Antibody recognition of a bacterial PPC domain protein

The target was a bacterial protein containing a PPC domain, and the sequence used may represent only one domain of it.

Target sequence: MEYEEGKTGRIFVLRFDHGDDFVSLIHSFAKEKQIKIGYLHVIGAFLASDIVTGPKRPVLPPQLNWTSFSEGWEVLGFGTILWENGEPRIHVHAGLGKGKNTLLGCVRKRADVFLTIEAVITEITDIKACRKFNRKAGVSILDFT

Starting antibody Fv: VH: QVQLVQSGAEVKKPGSSVKVSCKASGGTISYLPVSWVRQAPGQGLEWMGWIIPLNGKTNYAQKFQGRVIITADESSNTAYMELNSLKSEDTAVYYCAKRNLGGVVPEGEKPTGKYIIWGQGTMVTVSS VL: DIVLTQTPLSLPVSLGDQASISCRSSQSTDDEYRYSELHWYLQKPGQSPKLLIYKESNRDSGVPDRFSGSGSGTDFTLKISRVEAEDLGVYFCSQTDRSRRMTFGAGTKLELK

Predicted complex (target, then binder):
Amino acid sequence: MEYEEGKTGRIFVLRFDHGDDFVSLIHSFAKEKQIKIGYLHVIGAFLASDIVTGPKRPVLPPQLNWTSFSEGWEVLGFGTILWENGEPRIHVHAGLGKGKNTLLGCVRKRADVFLTIEAVITEITDIKACRKFNRKAGVSILDFT
Amino acid sequence: QVQLVQSGAEVKKPGSSVKVSCKASGGTISYLPVSWVRQAPGQGLEWMGWIIPLNGKTNYAQKFQGRVIITADESSNTAYMELNSLKSEDTAVYYCAKRNLGGVVPEGEKPTGKYIIWGQGTMVTVSS
Amino acid sequence: DIVLTQTPLSLPVSLGDQASISCRSSQSTDDEYRYSELHWYLQKPGQSPKLLIYKESNRDSGVPDRFSGSGSGTDFTLKISRVEAEDLGVYFCSQTDRSRRMTFGAGTKLELK
């Protein structure tokens, strides 16, 4: 385990409107506001997206299961904002509900907002952290250098 | 099974306007973009813009900005494309198209319907 | 703006031939923050475009399995394993970006020798 201790910075409360691309707008917002490290909570609904619903096998790098959904789903999400190669990297996992059906996965592609999404972004200050490609893992991970 | 049925062919004079309709059946047009695409005779396809009927949000191709107006009427489940200041170069077939909503599709499973639905097209002829 | 370059522009074939059509995009479909979808259409004379392949490699409902799409990033291929008379027409690739703006290739005419 590795860690850094930081402090709460700026707090942003965001409203997304119907038809917005959640992923693109968070990325643009983090870049515009220069949020170097943060986390976000998300509530509302997605109309449609493709999400990663886990690895196919426990191998490195992992091959991914992709699941498409549409027609509006309740969303409870949590994510992190870090930077890799001079760009914000948004990493969001969402629980999704529609009737008795549930999905849980990583939102990496376009996620269309249904009616509205409310998000709270909390900036973390006084630490050095980024997302960095790890050759051993074959993916980009949190790095404290 | 969504179907898109467009209004009939039109013959217009230069400088006039045309309004083409696109009525959906078997599903609502409200939640996703309805796109308009045109094809001049012997030419490729050219995207004009879209509307999300639920909130009236539009997105227009730069070439048509200022000349095209895309609207929708949710109560009639119909989208409209109006093109103003018509020129002979606007002679084309005009199509509407939209993505179909299909529920959950796990990787490796087949969807139950078509991914994108197109209208039959509307010929608009601009001649003196 | 996305630019799609199709090759060849004309593809003469005999029935039963294998056919291969290329599409190169100026914008990768693998870009996480510039997500886009690449599709393939067939248009027969006097008809609207008919979707064949969506999201690079998925056959649309009712499309025969002799059609296959492949590729990633910027380079994509549509293959027809055995051309039939009903397959003649113009093939377009299309890319829909994150703002759902559509771009089309110039087309490839599949025609008899």

The site ran along the target strand from L64 to S70, crossed L47, A48 and D50, and took in loops bearing H18, R110 and D112 and a helix bearing V23, S24 and H27. Antibody residues are marked heavy or light and numbered sequentially along each chain; unmarked residues belong to the target.

Every structure and binding outcome here was computed, and none was measured. Each variant was built from, and compared with, the best design so far, called the incumbent.

1. Heavy L54I altered a CDR-H2 leucine that packed against target H18. The predicted outcome was a large loss of binding, and the starting design remained the incumbent. No reliable pose emerged, so the new contacts were unknown. Isoleucine branches closer to the backbone than leucine, and that shape may have fitted poorly beside H18.

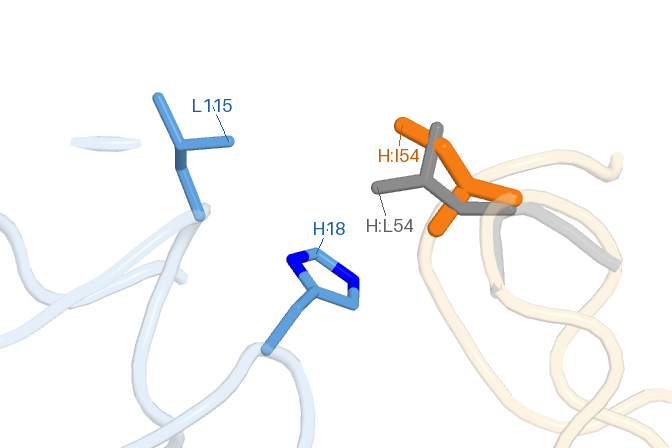
Heavy L54I near target H18 and L115, with the old side chain gray, the new one orange and target residues blue. Throughout, dashed lines are the polar contacts of just the one model drawn; only those that persist from model to model count as bonds in the text.

2. Heavy L32F replaced a CDR-H1 leucine resting on target L47. In silico, the edit raised affinity, and it was carried forward. Phenylalanine kept the L47 contact and also reached A48, although heavy G103 lost its hydrogen bonds to S70. The larger ring probably covered this hydrophobic patch more fully.

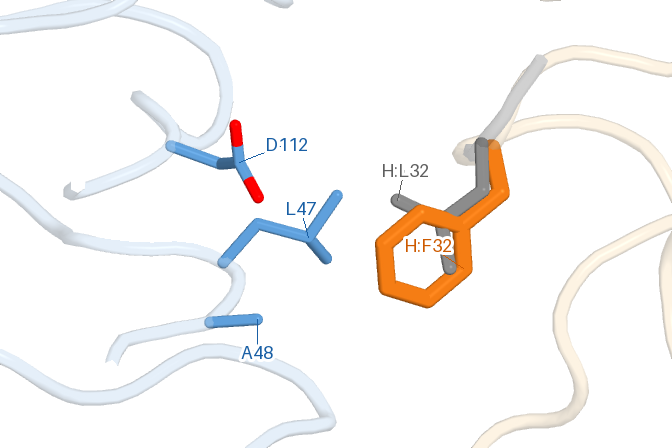
Heavy L32F with target L47, A48 and D112.

3. Heavy L101I changed a CDR-H3 leucine lying against target E71. Predicted binding came out about equal to the incumbent's, and leucine stayed. Isoleucine made the same contact, which suggested that the position of the branch mattered little here.

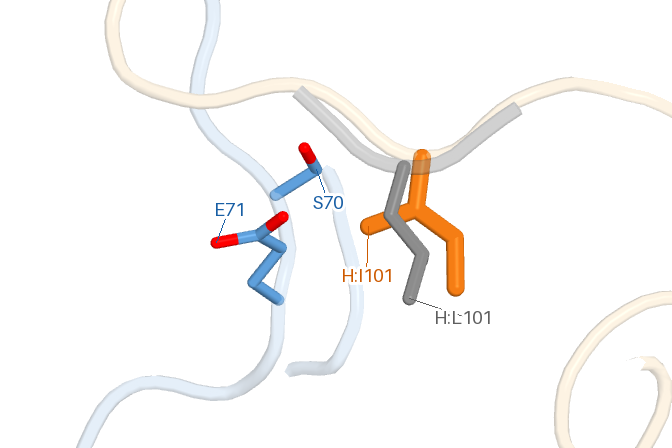
Heavy L101I beside target S70 and E71.

4. This variant combined heavy Y31R, heavy F32T and light K55W. Heavy Y31 had packed against target H18, L47 and F114, with a hydrogen bond from its backbone to H18. Heavy F32 had covered L47 and A48, and light K55 in CDR-L2 had formed a salt bridge with D50. The sequence was predicted to bind far more loosely and was discarded. Its pose was too uncertain to interpret. Removing two aromatic rings and a charge pair could have undermined the interface, but the damage could not be assigned to one edit.

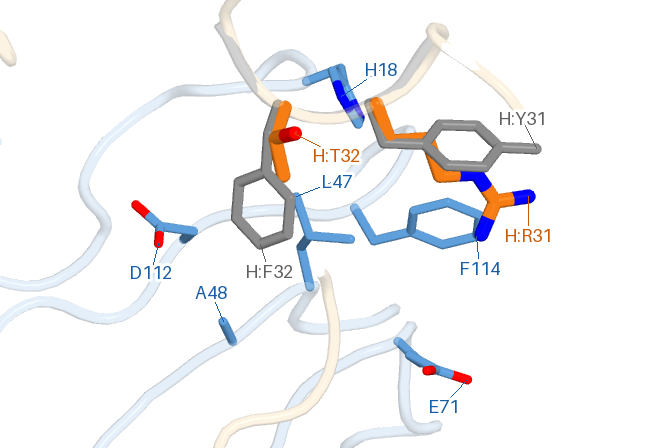
Heavy Y31R and heavy F32T, laid onto the earlier design's pose, with target H18, L47, A48 and F114.

5. Light E32R reversed the charge of a CDR-L1 residue that only grazed target R89 and R108 in the incumbent. The prediction was a probable wash, so glutamate stayed. Arginine packed against R108 while bringing positive charge near both target arginines, and light Y33 gained contact with I90. The added packing may have offset the repulsion.

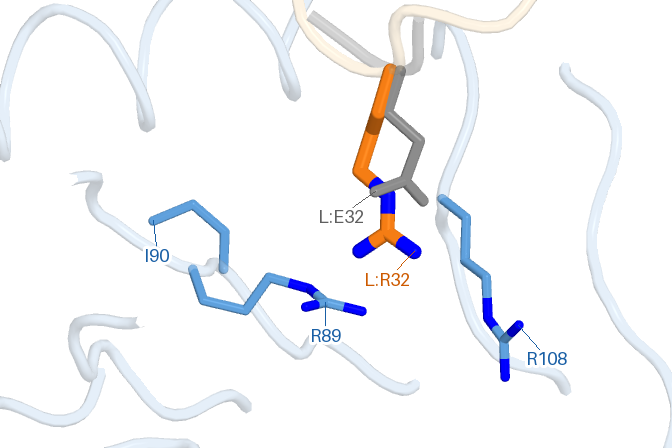
Light E32R near target R89, I90 and R108.

6. Heavy Y31R was next made alone, removing the ring that lay against target H18, L47 and F114. Computed binding worsened, and the incumbent stood. Arginine preserved the backbone hydrogen bond to H18, still touched L47 and F114, and added a salt bridge to E71, but it no longer packed against H18. An ion pair apparently could not compensate for a ring fitted among these three side chains.

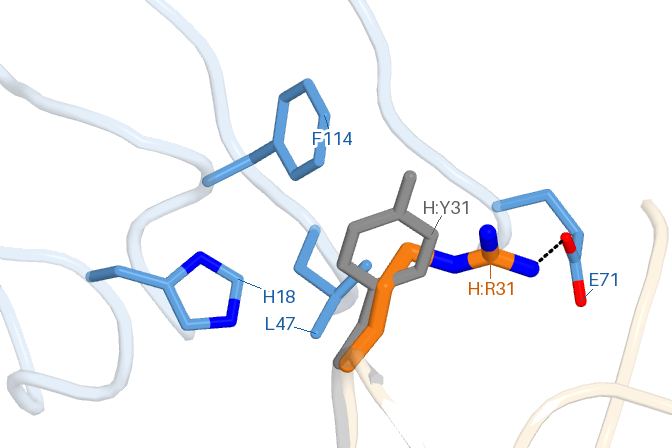
Heavy Y31R among target H18, L47, E71 and F114.

7. Heavy P106Y replaced a CDR-H3 proline that only brushed target W66 and T67. The modelled outcome was a gain in binding, and this variant became the incumbent. Tyrosine packed against T67, while neighboring heavy E107 shifted its packing from W66 to K56. The ring probably buried more of the strand's surface, although release from proline's backbone constraint might also have helped.

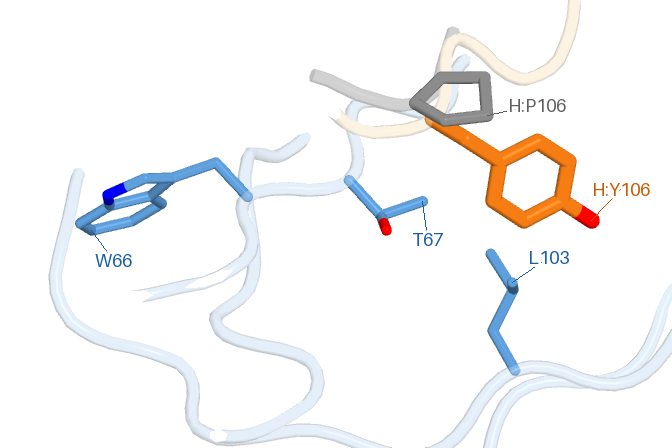
Heavy P106Y with target W66, T67 and L103.

8. Heavy E107D shortened a CDR-H3 glutamate that packed against target K56, formed a salt bridge with it, and hydrogen-bonded to the W66 backbone. In silico, affinity was essentially unaltered, and glutamate stayed. Aspartate preserved the salt bridge and hydrogen bonds while moving its packing to N65 and W66. Either length of acid seemed able to serve.

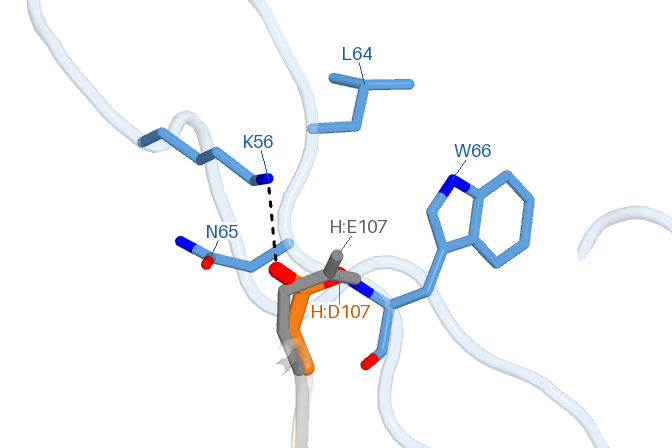
Heavy E107D with target K56, L64, N65 and W66.

9. Heavy F32L and heavy Y106P were combined with light R100H. Heavy F32 had covered target L47 and A48, and heavy Y106 had rested on T67. Light R100 in CDR-L3 had made a salt bridge with D112 and a hydrogen bond to the G19 backbone, while sitting near the like charge of R110. Predicted binding came out much weaker than the incumbent's, and the variant was dropped. Leucine reached only L47, and proline again made little contact. Histidine packed against and hydrogen-bonded to R110 but lost the G19 and D112 interactions. Undoing two earlier gains probably contributed, leaving the histidine's own effect unresolved.

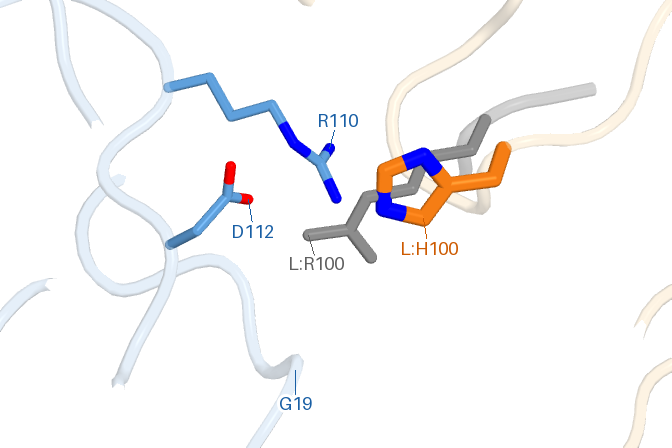
Light R100H near target G19, R110 and D112.

10. Heavy G102N and heavy G113E, both in CDR-H3, came together with light R98H in CDR-L3. The heavy G102 backbone had hydrogen-bonded to target S70, and heavy G113 had no persistent target contact. Light R98 had paired with D21 and packed against S24. The sequence was predicted to bind more tightly, and all three edits were carried forward. Asparagine kept the S70 bond, glutamate made no lasting contact, and histidine gave up the arginine's contacts but formed a backbone hydrogen bond to R110. Heavy L101 and heavy G103 regained contact with S70, and the light Y33 backbone bonded to S24, although heavy F32 lost A48. The loops may have settled more favorably, but no single edit could be credited.

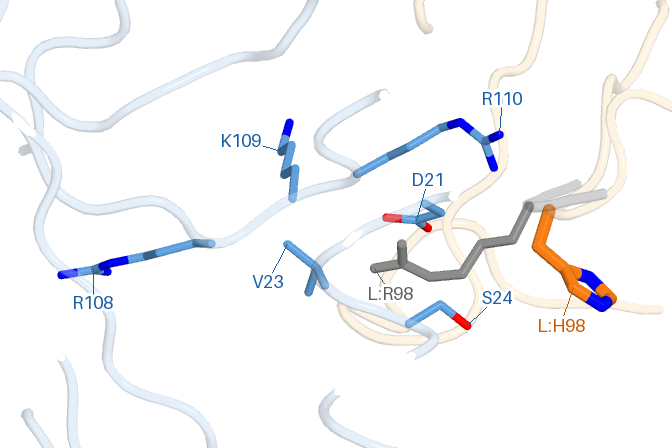
Light R98H with target D21, S24 and R110.

11. Light H98Y exchanged a residue whose backbone hydrogen-bonded to target R110. The edit was a probable wash in the prediction, and histidine stayed. Tyrosine kept the same bond, and heavy F32 touched A48 again. A contact made through the backbone plausibly explained why either ring was acceptable.

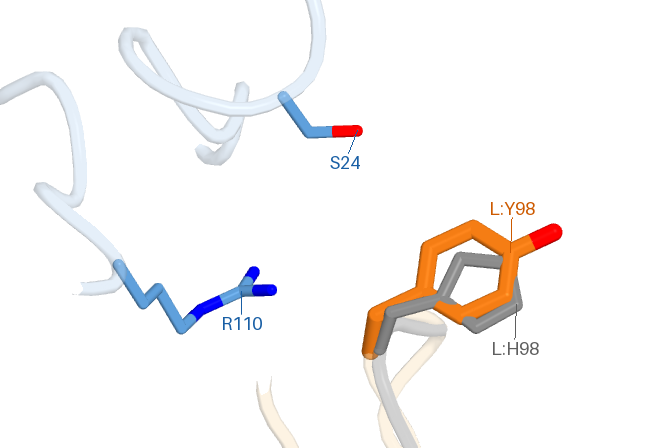
Light H98Y near target S24 and R110.

12. Heavy V104I enlarged a CDR-H3 valine packed against target W73. Computed binding held steady, so valine stayed. Isoleucine retained W73 and reached target N101, while heavy E107 recovered packing with W66. Valine apparently already supplied the useful hydrophobic contact.

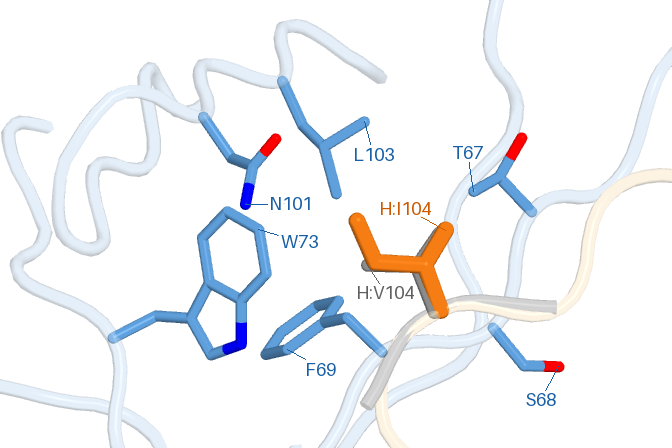
Heavy V104I with target F69, W73, N101 and L103.

13. Heavy G103S added a side chain to a CDR-H3 glycine whose backbone hydrogen-bonded to target S70. The predicted outcome was no real change in binding, and glycine stayed. Serine lost those bonds and only skimmed S68 and E71; heavy L101 also left S70, while heavy F32 regained A48. As in variant 2, the bonds from heavy G103 appeared dispensable.

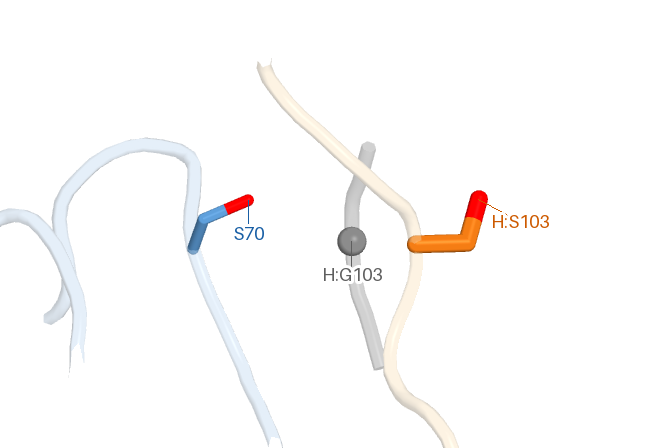
Heavy G103S beside target S70.

14. This variant joined heavy Y31G, light E32D and light Y33F. Heavy Y31 had packed against target H18, L47 and F114, and light E32 formed a salt bridge with R89 in the current incumbent. Light Y33 had packed against V23, H27 and I90 and hydrogen-bonded to S24 and the I90 backbone. In silico, the combination lowered affinity, and it was not kept. Glycine retained only the backbone bond to H18, and aspartate lost the salt bridge. Phenylalanine kept H27 and S24 but lost V23 and I90, having no hydroxyl to bond with the latter. Losing the heavy Y31 ring probably contributed, in line with variant 6, though the effects were inseparable.

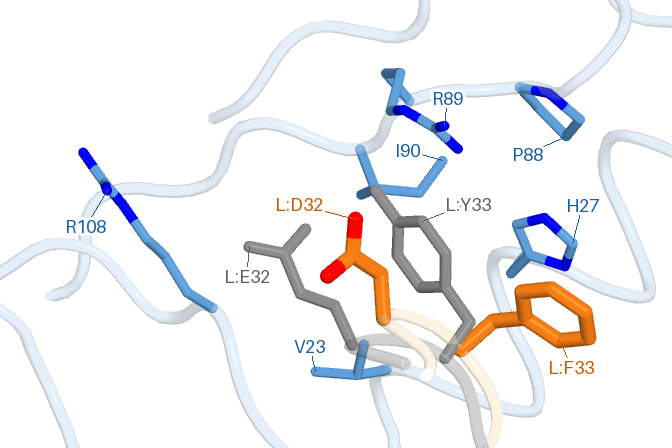
Light Y33F and light E32D with target V23, H27, R89, I90 and R108.

15. Heavy Y31E, light Y33F and light R100K were made together. The two tyrosines had the contacts just described, and light R100 packed against target R110 and paired with D112. Predicted binding came out weaker than the incumbent's, which remained in place. Glutamate kept L47 and the backbone bond but lost packing with H18 and F114. Phenylalanine touched H27 and E87 without either former hydrogen bond, and lysine kept only the D112 salt bridge. Elsewhere, heavy K57 paired with D20, but light H98 lost its R110 bond. Weaker anchoring at both tyrosine positions was a plausible cause, although light Y33F was never tested alone.

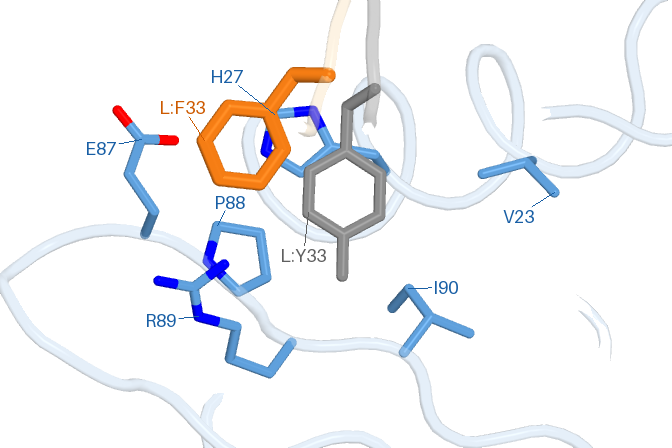
Light Y33F with target V23, H27, E87 and I90.

16. Heavy F32L, heavy N102G and light H98R restored three starting residues. Heavy F32 had packed against target L47, while the backbones of heavy N102 and light H98 had bonded to S70 and R110, respectively. The sequence was predicted to bind much more loosely and was set aside. Leucine and glycine kept the L47 and S70 contacts, and arginine bonded to S24 instead of R110. Light Y33 lost its S24 bond, and light R100 stopped packing against R110. These modest shifts did not fully explain so large a drop.

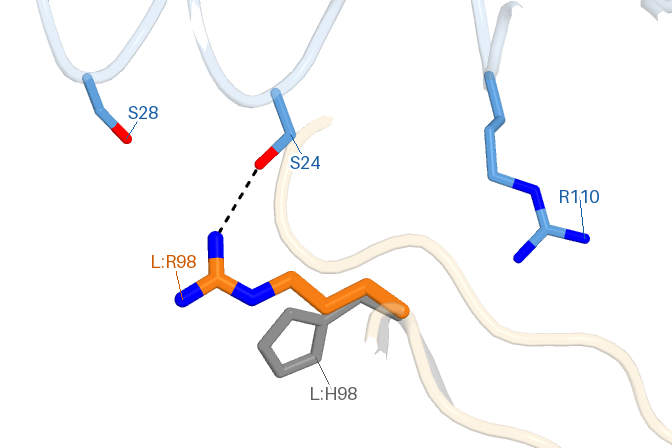
Light H98R near target S24, S28 and R110.

The best design overall was variant 10, carrying heavy L32F, heavy G102N, heavy P106Y, heavy G113E and light R98H. It had a confidently modelled interface and was predicted to bind far better than the starting design.

Final antibody Fv: VH: QVQLVQSGAEVKKPGSSVKVSCKASGGTISYFPVSWVRQAPGQGLEWMGWIIPLNGKTNYAQKFQGRVIITADESSNTAYMELNSLKSEDTAVYYCAKRNLNGVVYEGEKPTEKYIIWGQGTMVTVSS VL: DIVLTQTPLSLPVSLGDQASISCRSSQSTDDEYRYSELHWYLQKPGQSPKLLIYKESNRDSGVPDRFSGSGSGTDFTLKISRVEAEDLGVYFCSQTDHSRRMTFGAGTKLELK

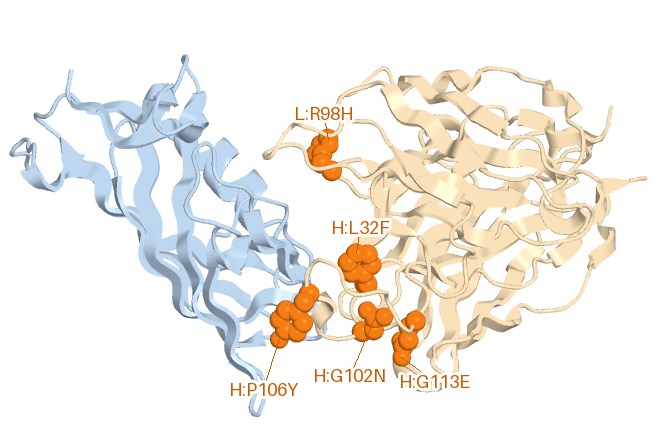
The final complex, with the target pale blue, the antibody pale orange and side chains differing from the start shown as orange spheres.

For this target, the predictions favored aromatic cover of the H18, L47 and F114 patch, supplied by heavy Y31 and heavy F32, with leucine at heavy 54 against H18. Along the target strand, they favored tyrosine at heavy 106 against T67. Backbone hydrogen bonds from heavy 102, 105 and 107 held CDR-H3 to S70, S68 and W66. Either acid served at heavy 107 opposite K56, as did either tested aliphatic side chain at heavy 101 and 104. Heavy N102, heavy E113 and light H98 were favored as a group, with tyrosine equally acceptable at light 98.

With less certainty, the predictions favored keeping light Y33 against the helix and I90, light K55 opposite D50, and light R100 opposite D112, since these were changed only in combinations. The edits to avoid were isoleucine at heavy 54, replacement of the heavy 31 ring with a charged residue or, probably, glycine, and smaller side chains at heavy 32.